Mutations in a minibinder against a Rhodococcus DUF3263 domain-containing protein

Target sequence: MRRPAPARRYTAYSGFAGIRLREERELVTFAARWYPFGGASAEDIMLTFGLQPSLYYTRLGHVLDHHTSNELGVSPEMHSLLRKRCRVHRCR

Starting binder: MRRRLRRISRRELRRINKMKKKMMEELFEAFVEENDVPEEEREKLFKELEKELKKLKKKFPGFPRVVKLNLIWALEDMYNQ

The predicted pose of the binder on its target:
Amino acid sequence: MRRPAPARRYTAYSGFAGIRLREERELVTFAARWYPFGGASAEDIMLTFGLQPSLYYTRLGHVLDHHTSNELGVSPEMHSLLRKRCRVHRCR
Amino acid sequence: MRRRLRRISRRELRRINKMKKKMMEELFEAFVEENDVPEEEREKLFKELEKELKKLKKKFPGFPRVVKLNLIWALEDMYNQ
């Protein structure tokens, strides 16, 4: 018979969206790692993600805006701190 | 005896390139399925993704994770505007 809803654990983040989130969590993990040291350098950002800093902060900010700290595997405090840093860099 | 070190290096390079193409195809298939991309749009989208992969492989040789992440974003940008 049909199993109860949703015993499988796959969520809205299966398929392409799941692949995207798992890869985008790397941005957040990287940013969190370097946050206590004043943030990653432009060189480290380029070598790790192939991005200029402005685009990196745009992408990072978008990820943080669209996902909770739980989804991204970071504390609520770090999530908030990273969002603040991205807002500084996203101002045009 | 066998020139495995040299031949392995050459085979390794070809294998890495094949892996990048296979990865692109898997991303595309997952994207098409999840977004219900109309069949008439798939060929054009795939060609644009191939062009992007070629550009990224030249720009970031030997950085498969960089290539993968940028392909993901390129797909989103090209399709969703």

The starting design, an 81-residue minibinder, met the DUF3263 protein mainly through helices 1 and 3. Binder A30, F31, E34, I72, L75 and E76 surrounded target F16, while V66, L69 and N70 lay against target F49. Binder W73 reached target E24, and R65, K68, E76 and D77 formed salt bridges with target E26, E23, R20 and R59, respectively. All structures and effects on binding are computed estimates, not measurements.

Each mutant was made from, and compared with, the best design so far, called the incumbent. Residues belong to the binder unless marked as the target's.

1. Relative to the incumbent, L27F, E34I and V66Q made a much poorer predicted binder. No reliable pose emerged. In helix 1, L27 had touched target I19, and E34 had hydrogen-bonded to the backbone of target F16 and A17, which an isoleucine side chain cannot do. In helix 3, polar glutamine replaced a valine resting against target F49. Any of these changes could have contributed.

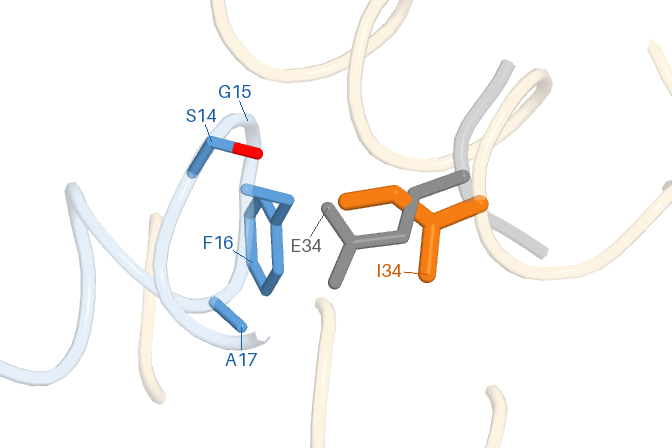
E34I overlaid on the earlier pose near target F16 and A17, with the old side chain gray, the new one orange and target residues blue. Each close-up shows one of several predicted models, with close polar atoms joined by dashes; only those that persist from model to model count as bonds in the text.

2. With F60D and N70L, the modelled hold on the target loosened greatly. Loop residue F60 had covered target M46 and G50, whereas aspartate made no lasting contact. In helix 3, leucine traded the hydrogen bond from N70 to the target F49 backbone for contact with target L51. The pose shifted, and E34 lost its packing against target A17.

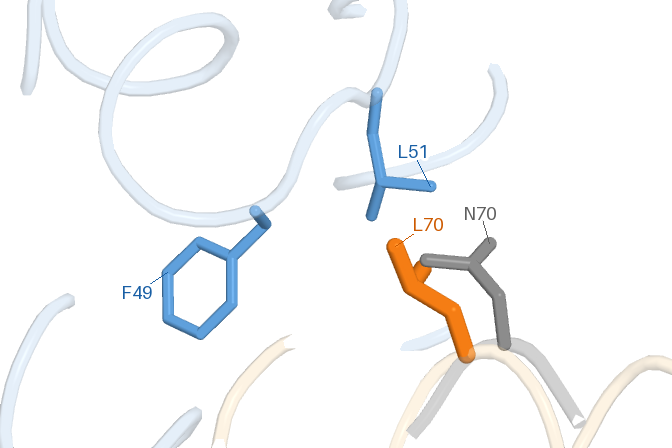
N70L beside target F49 and L51.

3. For R65M, V66I and D77S, predicted binding deteriorated. These helix 3 mutations removed the salt bridges to target E26 and R59, and neither uncharged replacement found a stable partner. I66 kept target F49 and added target T48, evidently without offsetting the other changes.

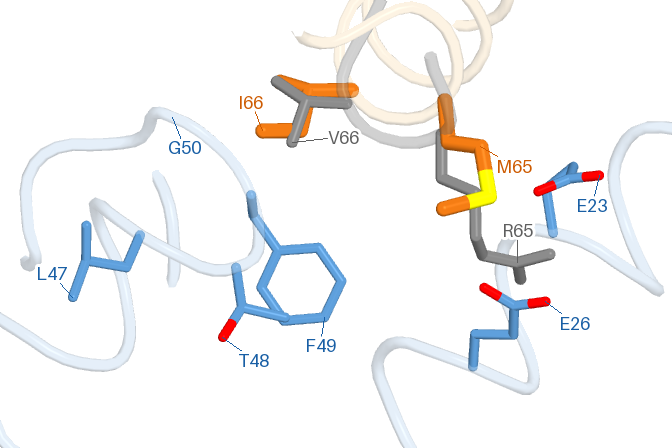
V66I and R65M near target E23, E26, T48 and F49.

4. F31N, V66F and L69I made a far weaker predicted binder than the incumbent. The mutant could not be placed with confidence. F31 had met target F16, and V66 and L69 had shared target F49, so both aromatic contact sites were altered together. Lost nonpolar surface at 31 or a poor fit in helix 3 may have been responsible.

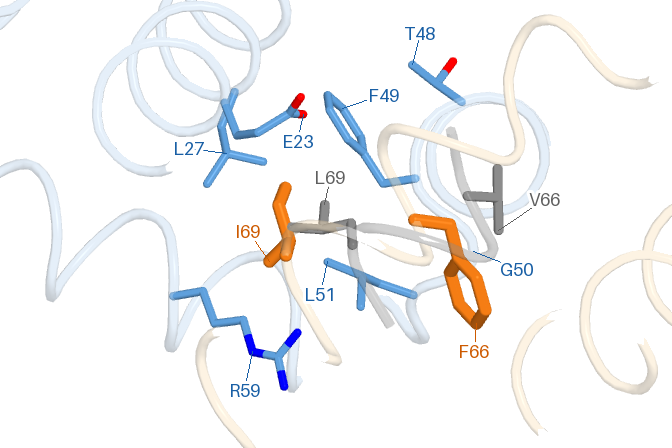
L69I and V66F near target E23, L27 and F49.

5. With N70Y and E76K, the computed hold loosened sharply. No dependable pose was found. E76 had lain against target F16 and paired with target R20, which a lysine would be expected to repel. Tyrosine also put a large ring where N70 had bonded to the target backbone.

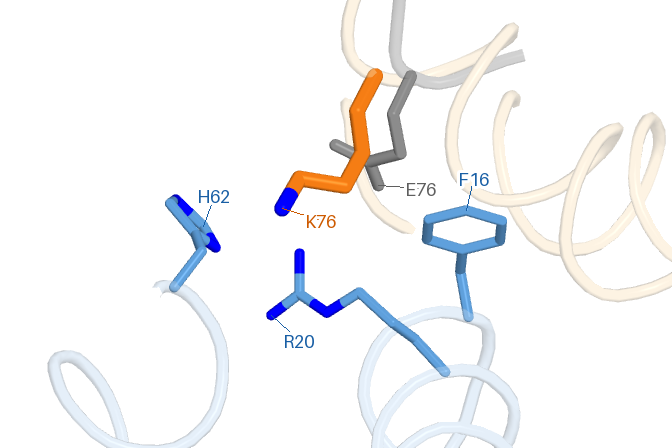
E76K near target F16 and R20.

6. For A30G, W73Y and D77E, predicted binding fell steeply. Glycine, which tends to destabilize helices, only grazed target F16, where alanine had made firm contact. Y73 kept the hydrogen bond to target E24 and contact with target R59, but exchanged target L27 and L51 for R20. E77 did not retain the salt bridge to target R59 despite its unchanged charge. Elsewhere, L27 gained target F16 and L69 lost target E23.

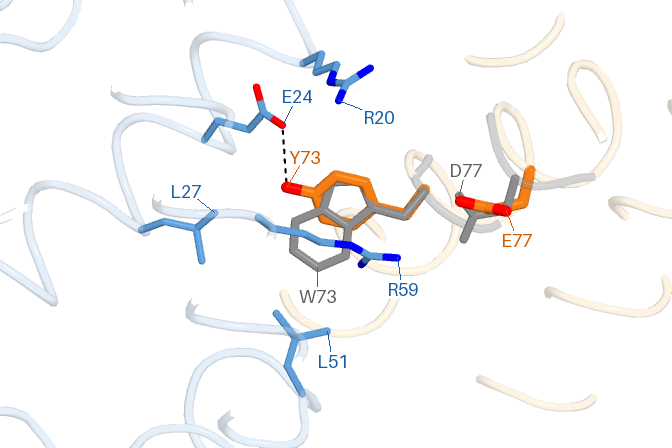
W73Y and D77E near target R20, E24 and R59.

7. Relative to the incumbent, F60L, K68E and D77E made a much poorer predicted binder. The model gave no trustworthy pose. K68 had paired with target E23, so the reversal probably brought two acids together. However, the smaller loop residue at 60 and the longer acid at 77 could also have mattered.

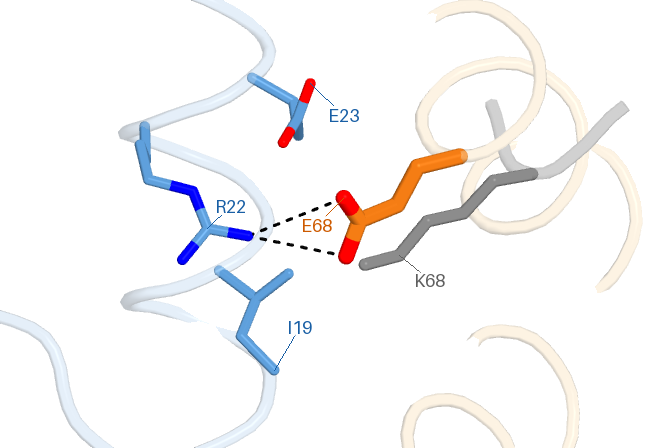
K68E near target I19, R22 and E23.

8. With V66I, the predicted hold was essentially unchanged. Isoleucine preserved the contact with target F49 and extended to target T48. The site accommodated an extra carbon without clear benefit, and the starting design remained the incumbent.

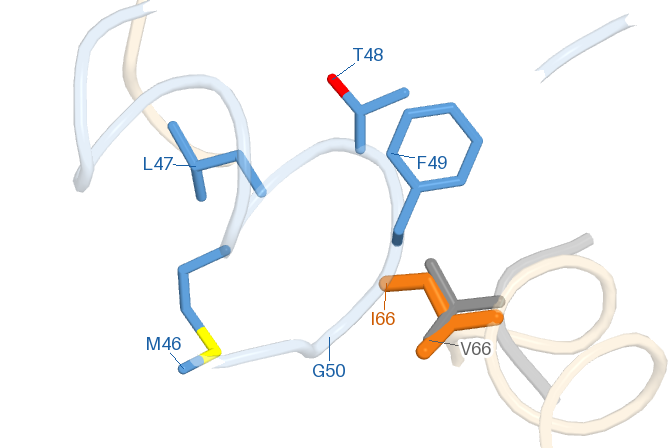
V66I beside target T48 and F49.

9. For L27F and R65S, modelled binding deteriorated. F27 touched target I19 just as leucine had. The short serine gave up the salt bridge to target E26 and merely brushed target T48. L69 gained target E24, while E34 lost its packing against target A17.

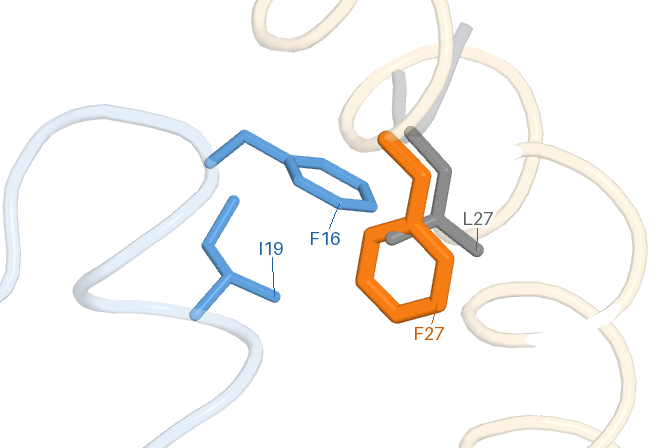
L27F beside target F16 and I19.

10. R65N and D77Q made a predicted binder roughly equivalent to the incumbent, and were not carried forward. N65 had no persistent partner, and Q77 only skimmed target R59. Both salt bridges thus appeared dispensable, so their loss alone was unlikely to explain mutant 3. The contacts did not show why these amides were better tolerated.

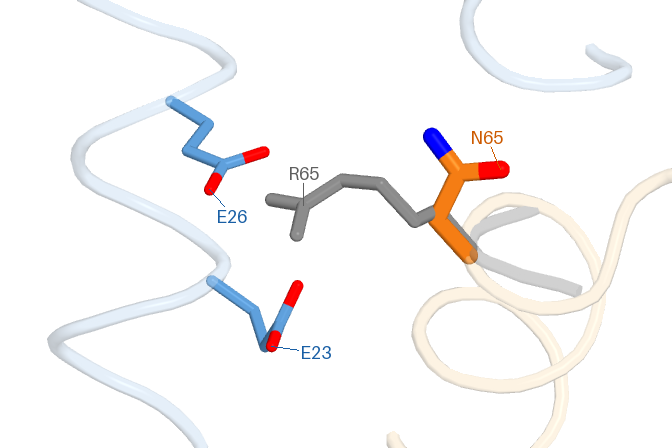
R65N near target E23 and E26.

11. With F31V and I72V, the modelled hold loosened greatly. No convincing pose remained. Both original residues had touched target F16, and I72 had also reached target R20 and E23. Shrinking them together probably left too little nonpolar surface around the target's ring.

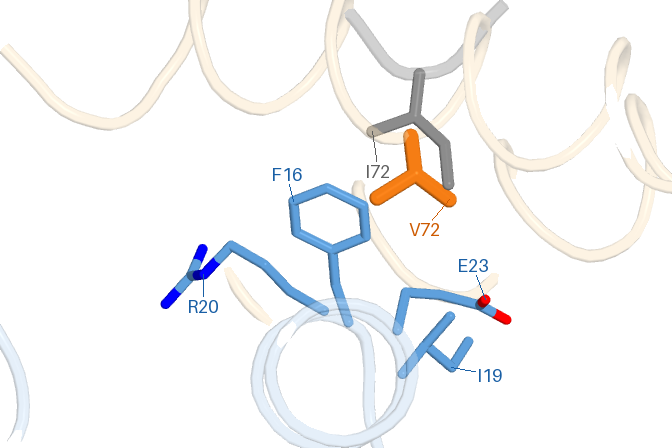
I72V near target F16, R20 and E23.

12. For E12S, V66I and W73Y, predicted binding improved, and this mutant became the incumbent. Position 12, in helix 1, had no stable target contact before or after. I66 met target F49 and L51, while Y73 lay against target R20, E24 and R59 and kept the hydrogen bond to target E24. The pose shifted, bringing F60 to target L51 and F63 to target T48 and F49, although E34 lost contact with target A17. V66I had been neutral alone and W73Y had appeared in the much poorer mutant 6, so the gain could not be assigned to one mutation.

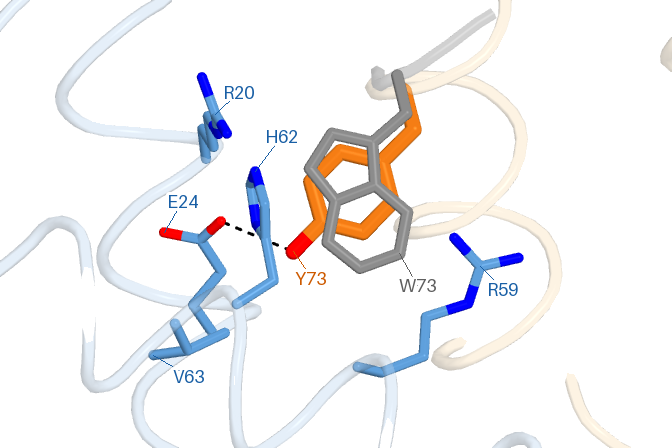
W73Y near target R20, E24 and R59, with the two designs superimposed.

13. Relative to the new incumbent, F31H and E34D made a far weaker predicted binder. H31 still touched target F16, and D34 contacted target G15 and F16 and hydrogen-bonded to the backbone of target F16 and A17. The pose moved, however. Although I66, L69 and N70 gained contacts around target T48 and F49, the recently acquired F60 and F63 contacts disappeared. A more polar ring or a shorter acid may have seated helix 1 less favorably.

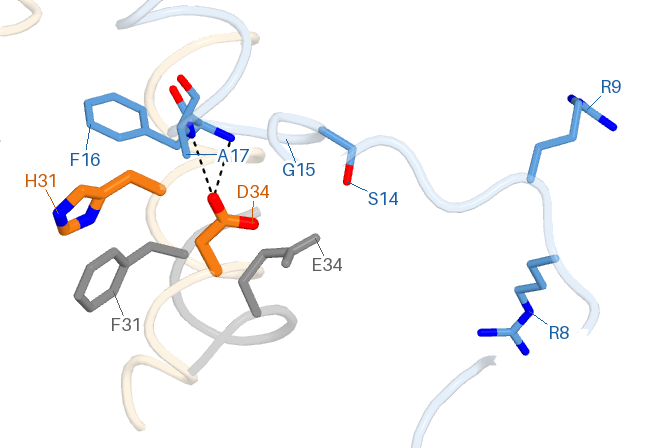
E34D and F31H near target G15, F16 and A17.

14. With N70H, the predicted hold tightened, and the mutation was carried forward. In the incumbent, N70 had hydrogen-bonded to target R59, whereas histidine bonded to the backbone of target F49 and G50. This single change suggested that a compact polar ring suited the exposed backbone there. Leucine, tried earlier, lacks a polar group, and tyrosine holds one much farther out, though neither was tested alone.

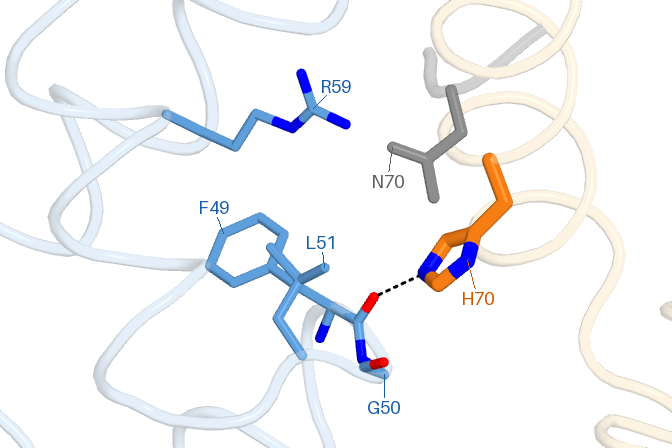
N70H near target F49, G50 and R59.

15. For L27V, L69I and D77Y, computed binding deteriorated severely. V27 touched target F16 instead of I19, and I69 left target F49 for target E23 and L27. Y77 lost the salt bridge to target R59 and found no replacement, while L75 lost target F16. Given mutant 10, disturbed nonpolar packing seemed a likelier cause than the missing charge.

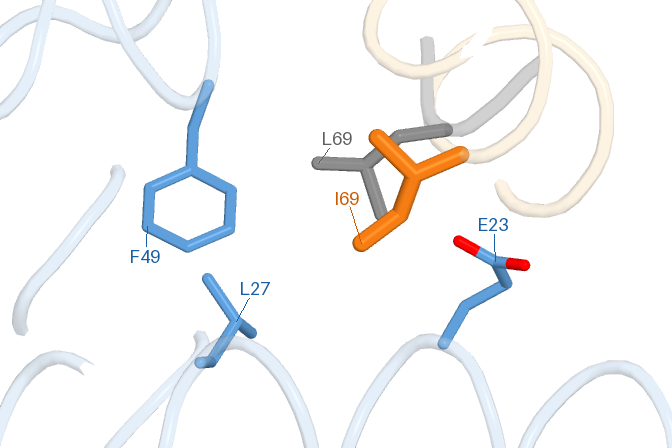
L69I near target E23, L27 and F49.

16. E34M, I66R and Y73E made a much poorer predicted binder than the incumbent. Its placement was unresolved. Methionine could not reproduce the backbone hydrogen bonds of E34, and arginine introduced a charge where I66 had nestled against target T48, F49 and G50. Glutamate at 73 was likely to repel target E24, the tyrosine's hydrogen-bond partner.

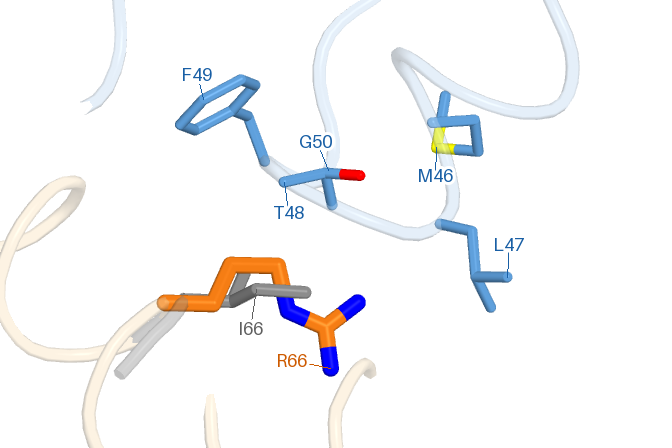
I66R overlaid on the earlier pose near target T48, F49 and G50.

17. With I8A and K20M, the modelled hold tightened, and this mutant became the incumbent. Neither helix 1 position made lasting contact with the target before or after, so the contacts did not explain the gain. An effect on the binder's own fold was possible.

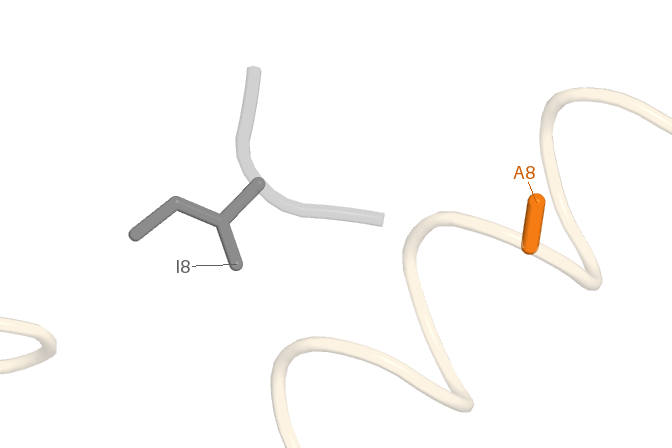
I8A with the two designs superimposed and no target residue near enough to be drawn.

The best design overall was mutant 17, which carried I8A, E12S, K20M, V66I, N70H and W73Y. It had a confidently modelled interface and was predicted to bind far better than the starting design.

Final binder: MRRRLRRASRRSLRRINKMMKKMMEELFEAFVEENDVPEEEREKLFKELEKELKKLKKKFPGFPRIVKLHLIYALEDMYNQ

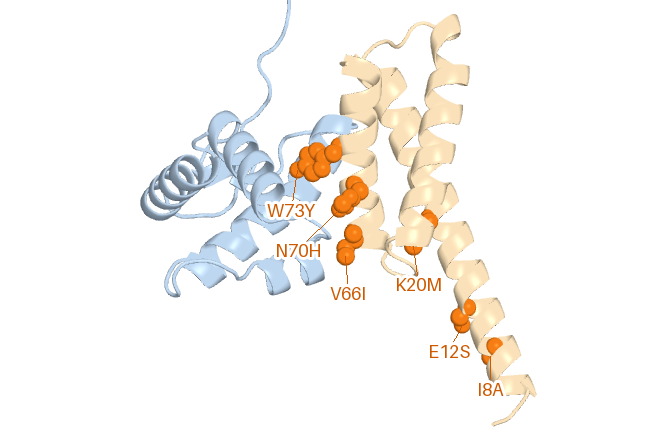
The final complex, with the target pale blue, the binder pale orange and side chains that differ from the start as orange spheres.

The predictions favored a binder that covered two aromatic residues of the target, although most positions were changed only in combination. Target F16 was best served by the nonpolar side chains of A30, F31, I72 and L75, with L27 against nearby target I19 and a glutamate at 34 bonding to the target backbone. Target F49 and its neighbors suited aliphatic residues at 66 and 69, phenylalanine at 60 and histidine at 70, the only mutation shown to help on its own.

Between these sites, the predictions favored complementary polar groups: K68 for target E23, E76 for target R20, and an aromatic hydrogen-bond donor at 73 for target E24. The salt bridges from R65, finally paired with target E23, and from D77 appeared less essential. Changes to avoid, judging from the much poorer mutants, were smaller or more polar side chains at 30, 31, 60 and 72, isoleucine at 69, polar or aromatic residues at 66, replacement of E34, and charges at 68, 73 or 76 that matched those of their target partners.